A nanobody against a Megasphaera acetyltransferase

The surface this nanobody covers is a mix of strands, helices and loops, with aromatic and aliphatic side chains set among charged ones. It belongs to ribosomal protein S18-alanine N-acetyltransferase from Megasphaera.

The target sequence is: MSVTIRRAVLQDLPDIIAIEEASFSSPWSHQSLRAEFDNRVARYYVLEGDDGTVAAYADLWLIADEGQLANIAVHPSARGLGYGETLLRTAMEALFHDGCRSVFLEVRLSNAAAIALYEKLGYEKTAIRKGYYSQPVEDAYIMNCTKENYRWLSHLL

The starting nanobody is: QVQLQESGGGLVQAGGSLRLSCAASGSTSNIYSMGWYRQAPGKQRELVAAIINGIRIYYANSVKGRFTISRDNAANTVYLQMNSLKPEDTAVYYCNVIVREPGSSPNDYWGQGTQVTVSS

This is the structural model for those sequences.
């Protein structure tokens, strides 16, 4: 029915770990996921499904007026419900309301689904960073979404 | 691990200048940001200036036009040139470096701080 998006708390860490491990072949370590709770520039969010289960998380950074999408994942069992888009929009709009000018991200060239989502929101490819990822080695697109390019409420239009 | 070596603080008359430097050594291959924060007695630590993602330069409104941040990429050293200093610039200045590796949480590093005192 409805979903809840809120700032993550430490009690969410087991769910964040489970989502990360189920979502990626090269997941962030447990230590790295834990450390983001102590990262002063991080904005850590979870999405609770209508059953109260944490189904997705996002980790964004804000330094001054520049944002960064550091990581985002939806549990595979909860994909196809628009949770990734809803979560990312909520998090980015919070940054923009807090004075953020633009948000950067890195994404594997091969991740067509994520790239399509990001372009839908108003992200543009700005550069390629060679050999950025490992296991397997792959280039990254560097993408940026300015506040001006962000596509607010696009599904209502 | 990243080690930060700060220098350049001290006592200066109002209207004077100081140049702070902060050299980063160790695992510095993926520096995400380098910058300067300051904390006056009884106040919260505030961002003064930063170079973010290697290209975005940010200044707090209170220092714009007086302070200039710059970076020597070969030496992994960030500088803060502080001109036209005012007594309200008196604070401990902290170097901050954020290092980001792909697929992991960033590491946030702080210097020990260097005192800047501006007398009237």
């Amino acid at each position: 029915m409805s979903v809840t998006i809120r700032r993550a708390v430490l009690q969410d860490l087991p769910d964040i770990i489970a989502i990360e491990e189920a979502s990626f072949s090269s997941p962030w370590s447990h230590q790295s996921l834990r450390a983001e709770f102590d990262n002063r520039v991080a904005r850590y969010y979870v999405l609770e499904g209508d059953d109260g289960t944490v189904a997705a998380y996002a980790d964004l950074w804000l330094i001054a007026d520049e944002g960064q999408l550091a990581n985002i994942a939806v549990h595979p069992s909860a994909r196809g419900l628009g949770y990734g888009e809803t979560l990312l929009r909520t998090a980015m709009e919070a940054l923009f309301h807090d004075g953020c000018r633009s948000v950067f991200l890195e994404v594997r060239l091969s991740n067509a689904a994520a790239i399509a989502l990001y372009e839908k929101l108003g992200y543009e490819k700005t550069a390629i960073r060679k050999g950025y990822y490992s296991q397997p080695v792959e280039d990254a697109y560097i993408m940026n979404c300015t506040k001006e390019n962000y596509r607010w409420l696009s599904h209502l239009l | 691990q990243v080690q930060l070596q700060e220098s350049g603080g001290g006592l200066v008359q109002a209207g004077g200048s100081l140049r702070l430097s902060c050299a980063a050594s160790g695992s510095t291959s993926n520096i995400y940001s380098m910058g300067w924060y300051r904390q006056a007695p009884g106040k919260q630590r505030e961002l003064v200036a930063a170079i973010i993602n290697g290209i975005r330069i940010y200044y707090a409104n209170s220092v714009k036009g007086r302070f200039t941040i710059s970076r020597d990429n070969a030496a992994n050293t960030v500088y803060l040139q502080m001109n036209s200093l005012k007594p309200e610039d008196t604070a401990v200045y902290y170097c901050n470096v954020i290092v980001r590796e792909p697929g992991s949480s960033p590491n946030d590093y702080w210097g020990q701080g260097t005192q800047v005192t501006v007398s009237s």

Numbering runs sequentially along each chain, without an antibody scheme. All the structures and binding effects here come from computer modelling, not measurement. Each step mutates the parent, meaning the best design so far, and is compared with it. Mutations are always in the binder, and the residues they touch are the target's.

We begin with I52A in CDR2, where the isoleucine lies against the target's Ile63 and Glu66. The mutant is far less likely to bind, by the model, and we keep the parent. No reliable binding arrangement emerges, perhaps because alanine is too small to cover that patch.

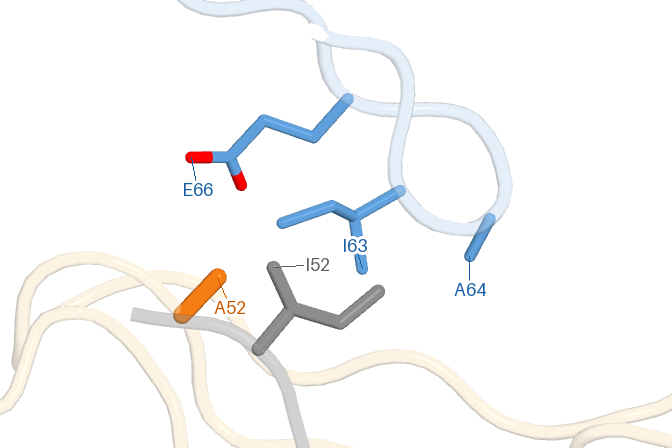
I52A near the target's Ile63, Ala64 and Glu66, with the old side chain in gray, the new one in orange and target residues in blue. Only one of the repeated predictions is pictured each time, with dashes for its possible hydrogen bonds; the discussion ignores those that don't recur across predictions.

Next comes R56Y+R100N. In CDR2, Arg56 forms salt bridges with the target's Asp65 and Glu66. In CDR3, Arg100 rests on Trp61, hydrogen-bonds to the Ala70 backbone and pairs with Glu106. The model makes binding far less likely, so the parent stays. The complex is too uncertain to inspect, but removing positive charges that face acidic groups is a plausible cause.

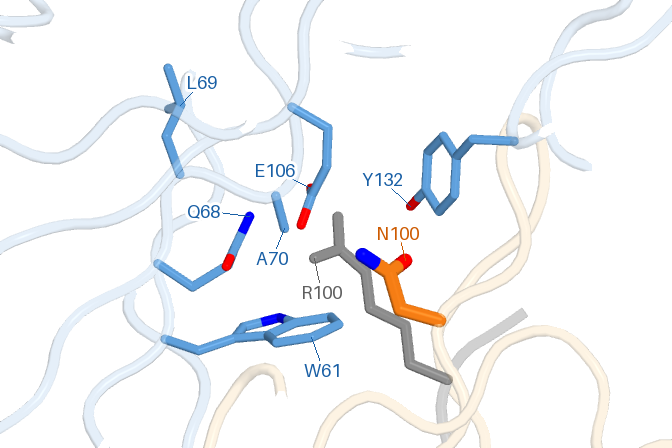
R100N with the target's Trp61, Gln68, Ala70 and Glu106.

G103R changes a CDR3 glycine that only grazes the target's Trp28. This design is predicted to bind far more tightly and becomes the parent. The arginine forms a salt bridge with Glu20, lies against Phe24, Trp28 and Tyr133, and hydrogen-bonds to Asn71 and the Ser26 backbone. The binder's Ser104 also gains a hydrogen bond to Ser32. Arginine seems well matched here, with a long, flat-tipped side chain for the rings and a charge for the acid.

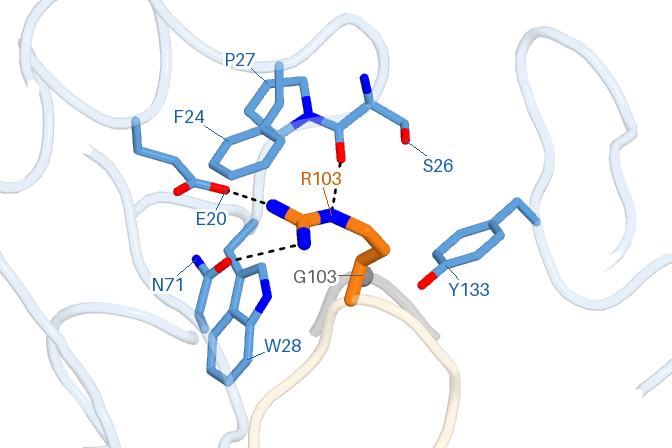
G103R among the target's Glu20, Phe24, Ser26, Trp28, Asn71 and Tyr133.

R100F+D108R replaces the arginine that pairs with the target's Glu106 and the CDR3 aspartate that pairs with its Arg40. Binding is much less likely, by the model, and both mutations are dropped. The nanobody finds no dependable placement. Either change could be responsible, since phenylalanine cannot form a salt bridge and the new arginine would face another positive charge.

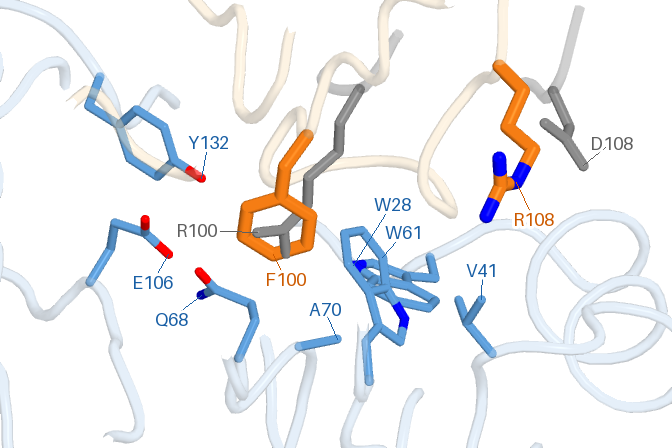
R100F+D108R with the target's Trp61, Gln68 and Glu106.

In S104Q+D108E, the serine starts out hydrogen-bonded to the target's Ser32, and the aspartate is paired with Arg40. The prediction is tighter binding, and both mutations carry forward. Glu108 keeps the salt bridge, while Gln104 only brushes Trp28, Ser32 and Trp61, and the binder's Asn96 loses its hydrogen bond to Arg40. These contacts do not explain the gain, and neither mutation can be credited alone.

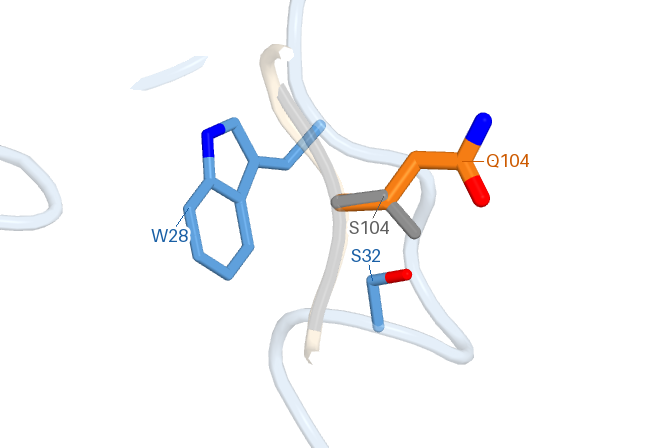
S104Q beside the target's Trp28 and Ser32.

Now take R56L+R100I. In this parent, Arg56 pairs with the target's Asp65 and sits near its Arg101, while Arg100 engages Trp61, Gln68 and Glu106. By the model, the pair is far less likely to bind, so we set it aside. There is no trustworthy structure to read, though aliphatic side chains would leave those acidic groups without their partners.

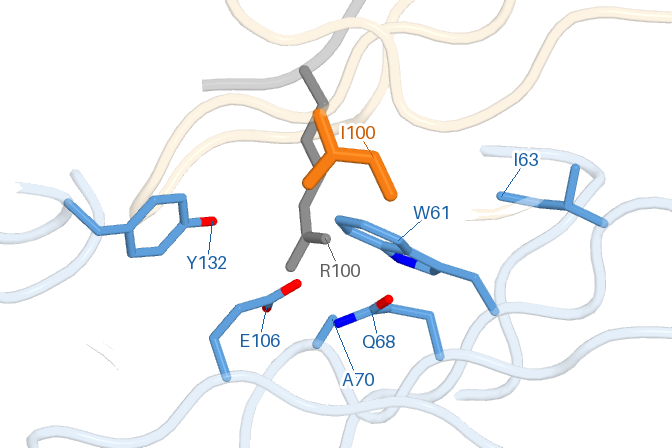
R100I with the target's Trp61, Gln68 and Glu106.

S33V+Y58F alters a CDR1 serine at the edge of the target's Ile63 and a CDR2 tyrosine lying on Ala64 and Asp65. The design is predicted to bind more tightly and takes over as parent. Val33 now packs against Ile63, and Phe58 keeps the tyrosine's contacts. The binder's Arg56 regains its salt bridge to Glu66 and moves away from Arg101, while its Tyr32 loses a hydrogen bond to Gln68. Better nonpolar packing or the shifted arginine may account for the pair's gain.

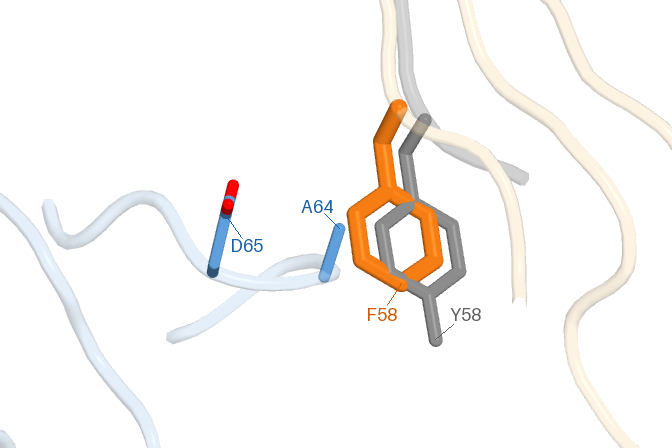
Y58F against the target's Ala64 and Asp65.

Then we have R56Y by itself. The arginine now lies along the target's Glu66 and Phe104, with a salt bridge to the glutamate. Predicted binding is weaker, and the parent stands. Tyrosine touches the same residues but forms no salt bridge, which suggests that the charge contributes something beyond packing.

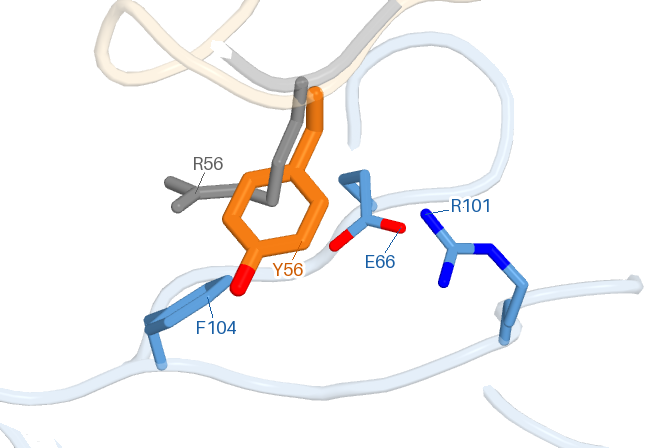
R56Y with the target's Glu66, Arg101 and Phe104.

R100L+Q104R changes the arginine that contacts the target's Trp61, Gln68 and Glu106, and the glutamine that skims Trp28, Ser32 and Trp61. The mutant is predicted to bind much more weakly and is not kept. Leucine still meets Trp61 but loses the hydrogen bond and salt bridge, while Arg104 makes only glancing contact. The lost polar interactions are the likelier cause, although this step does not isolate them.

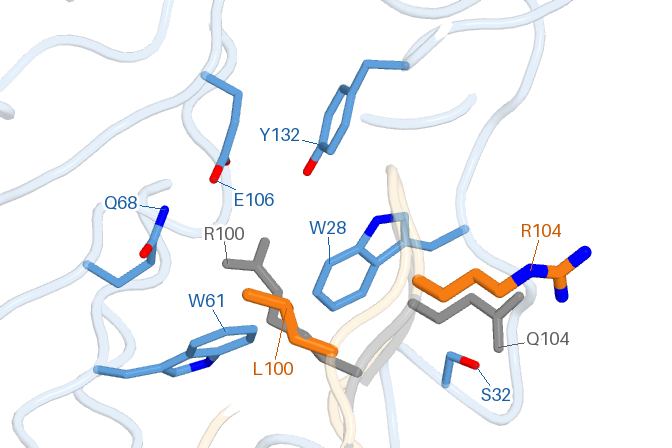
R100L+Q104R with the target's Trp28, Ser32, Trp61, Gln68 and Glu106.

With P102S+R103P we are at the tip of CDR3, where Pro102 rests on the target's Tyr132 and Arg103 reaches among the aromatic rings to Glu20. Far weaker binding is predicted, so the parent remains. Ser102 still touches Tyr132, but Pro103 offers only a backbone hydrogen bond to Trp28. Emptying the arginine's site probably costs most, and moving a proline may also reshape the loop.

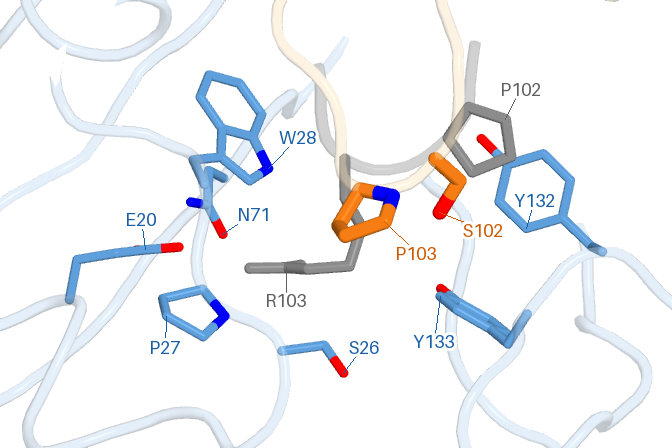
P102S+R103P near the target's Glu20, Trp28, Tyr132 and Tyr133.

N53G+R56I takes a CDR2 asparagine that hardly meets the target's Glu66, together with the arginine that pairs with it. The model predicts much weaker binding, and we discard both. Gly53 has no lasting contact, and Ile56 lies on Glu66 and Phe104 without a salt bridge. The missing charge is a likely cause, and glycine may loosen the loop as well.

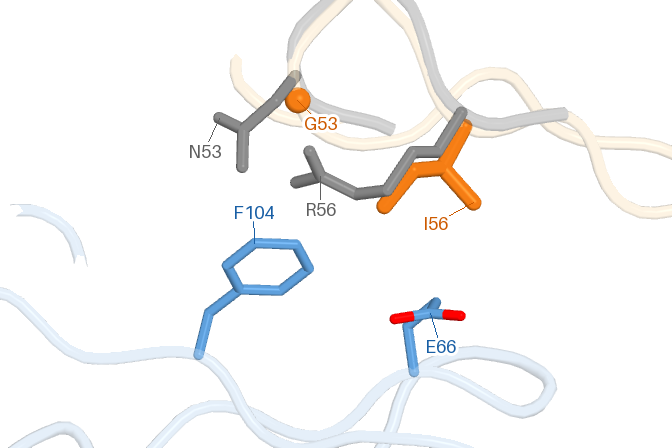
N53G+R56I beside the target's Glu66 and Phe104.

R100Y+E108M replaces the binder's partners for the target's Glu106 and Arg40. This design is far less likely to bind, by the model, and goes no further. Its position on the target is left unresolved. Both replacements are neutral, so the loss of either salt bridge could contribute.

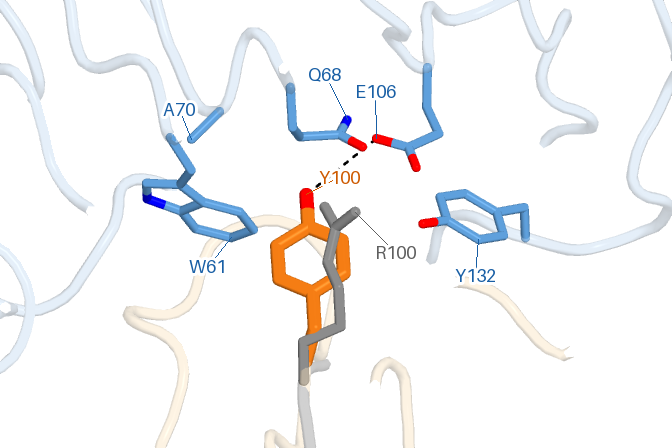
R100Y with the target's Trp61, Gln68 and Glu106.

In I52T+R103K, the isoleucine touches the target's Glu66, and the arginine contacts Glu20, Phe24, Ser26, Trp28 and Tyr133. The result is predicted to bind far more weakly, leaving the parent in place. Threonine adds a hydrogen bond to Glu66. Lysine holds on to Ser26 and Trp28 but loses Glu20, Phe24 and Tyr133. Charge alone seems insufficient at position 103, though the smaller residue at 52 may share the blame.

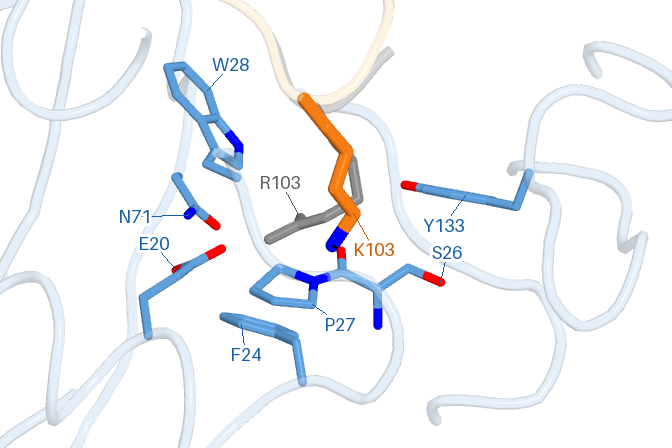
R103K among the target's Glu20, Phe24, Ser26, Trp28 and Tyr133.

R100K+S105N changes the arginine beside the target's Trp61, Gln68 and Glu106, and a CDR3 serine hydrogen-bonded to Ser32 and Glu36. Predicted binding is much weaker, and neither mutation is retained. Lysine preserves the arginine's contacts but comes close to the target's positive Arg129. Asparagine still bonds to Ser32 and adds contact with Trp28, yet loses the hydrogen bond to Glu36. Repulsion, that lost bond or both could be at work.

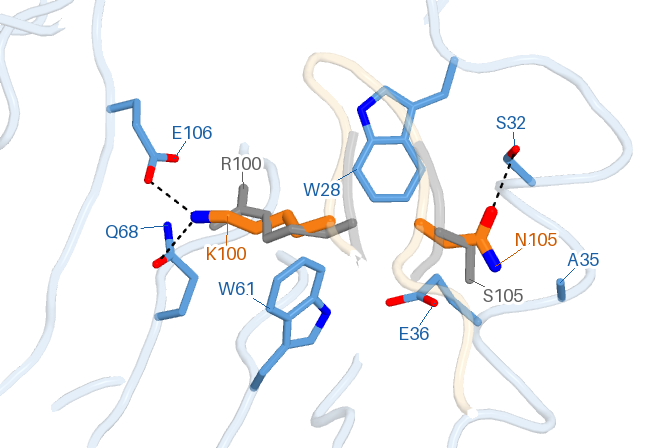
R100K+S105N with the target's Ser32, Glu36, Trp61, Gln68 and Glu106.

S29F+R56A combines a CDR1 serine that has no stable target contact with the arginine on Glu66 and Phe104. The pair is predicted to bind far more weakly and is rejected. Phe29 finds no steady partner either. Ala56 touches Glu66 but loses Phe104 and the salt bridge, and the binder's Phe58 leaves Asp65. Shortening the arginine is the more evident explanation.

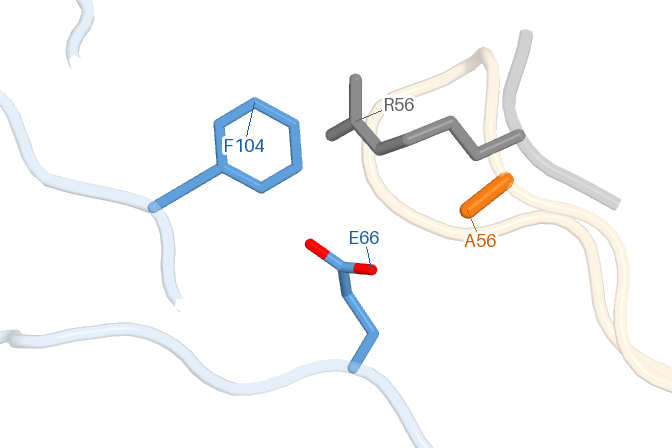
R56A with the target's Glu66 and Phe104.

I98F changes a CDR3 isoleucine in light contact with the target's Ile63. Predicted binding is about the same, so we stay with the parent. The ring packs against Val41 and Ile63, while the binder's Tyr32 loses its contact with Ile63. The gain and loss may simply cancel.

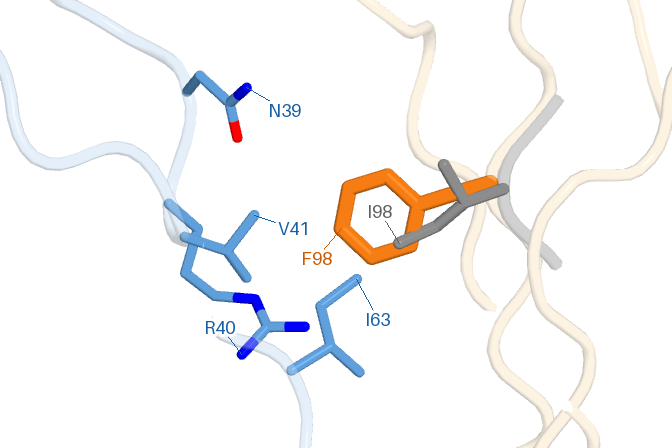
I98F near the target's Arg40, Val41 and Ile63.

I52F returns to the CDR2 isoleucine resting on the target's Glu66. The mutant is predicted to bind more weakly, and the isoleucine stays. Phenylalanine reaches both Ile63 and Glu66, but the binder's Val33 loses its hold on Ile63. The ring may crowd its neighbour. Taken with the alanine result, this suggests a space suited to a medium-sized side chain.

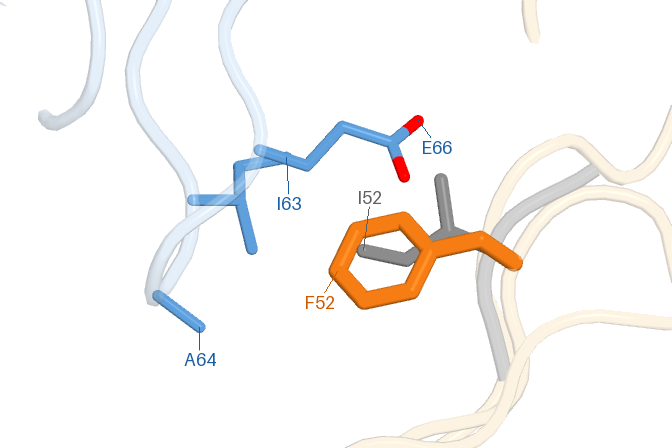
I52F beside the target's Ile63, Ala64 and Glu66.

The best design overall carries S33V+Y58F+G103R+S104Q+D108E. It is predicted to bind far more tightly than the starting nanobody, and its interface is modelled with confidence.

Its sequence is: QVQLQESGGGLVQAGGSLRLSCAASGSTSNIYVMGWYRQAPGKQRELVAAIINGIRIFYANSVKGRFTISRDNAANTVYLQMNSLKPEDTAVYYCNVIVREPRQSPNEYWGQGTQVTVSS

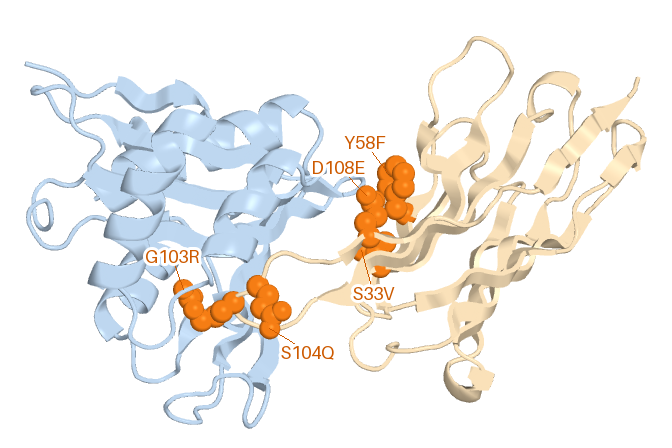
The final complex, with the target in pale blue, the binder in pale orange and the side chains that differ from the start as orange spheres.

So what does this target want? The predictions most clearly favor arginine at binder position 103, reaching the target's Glu20 among Phe24, Trp28 and Tyr133. They also favor arginine at 56, against Glu66 and Phe104, and at 100, against Trp61, Gln68 and Glu106. Every design that replaced Arg100 had much poorer predicted binding, although each carried a second mutation. Opposite the target's Arg40, the preferred designs keep an acid at 108, and they keep a small hydrogen-bonding serine at 105 for Ser32 and Glu36.

Around the target's Ile63, Ala64 and Glu66, the predictions favor well-fitted nonpolar side chains: isoleucine at 52, with valine at 33 and phenylalanine at 58 supported as a pair. Position 98 tolerates a ring without benefit. They argue against shrinking or enlarging residue 52, trading the charged contacts for neutral packing, and assuming that lysine can stand in for arginine.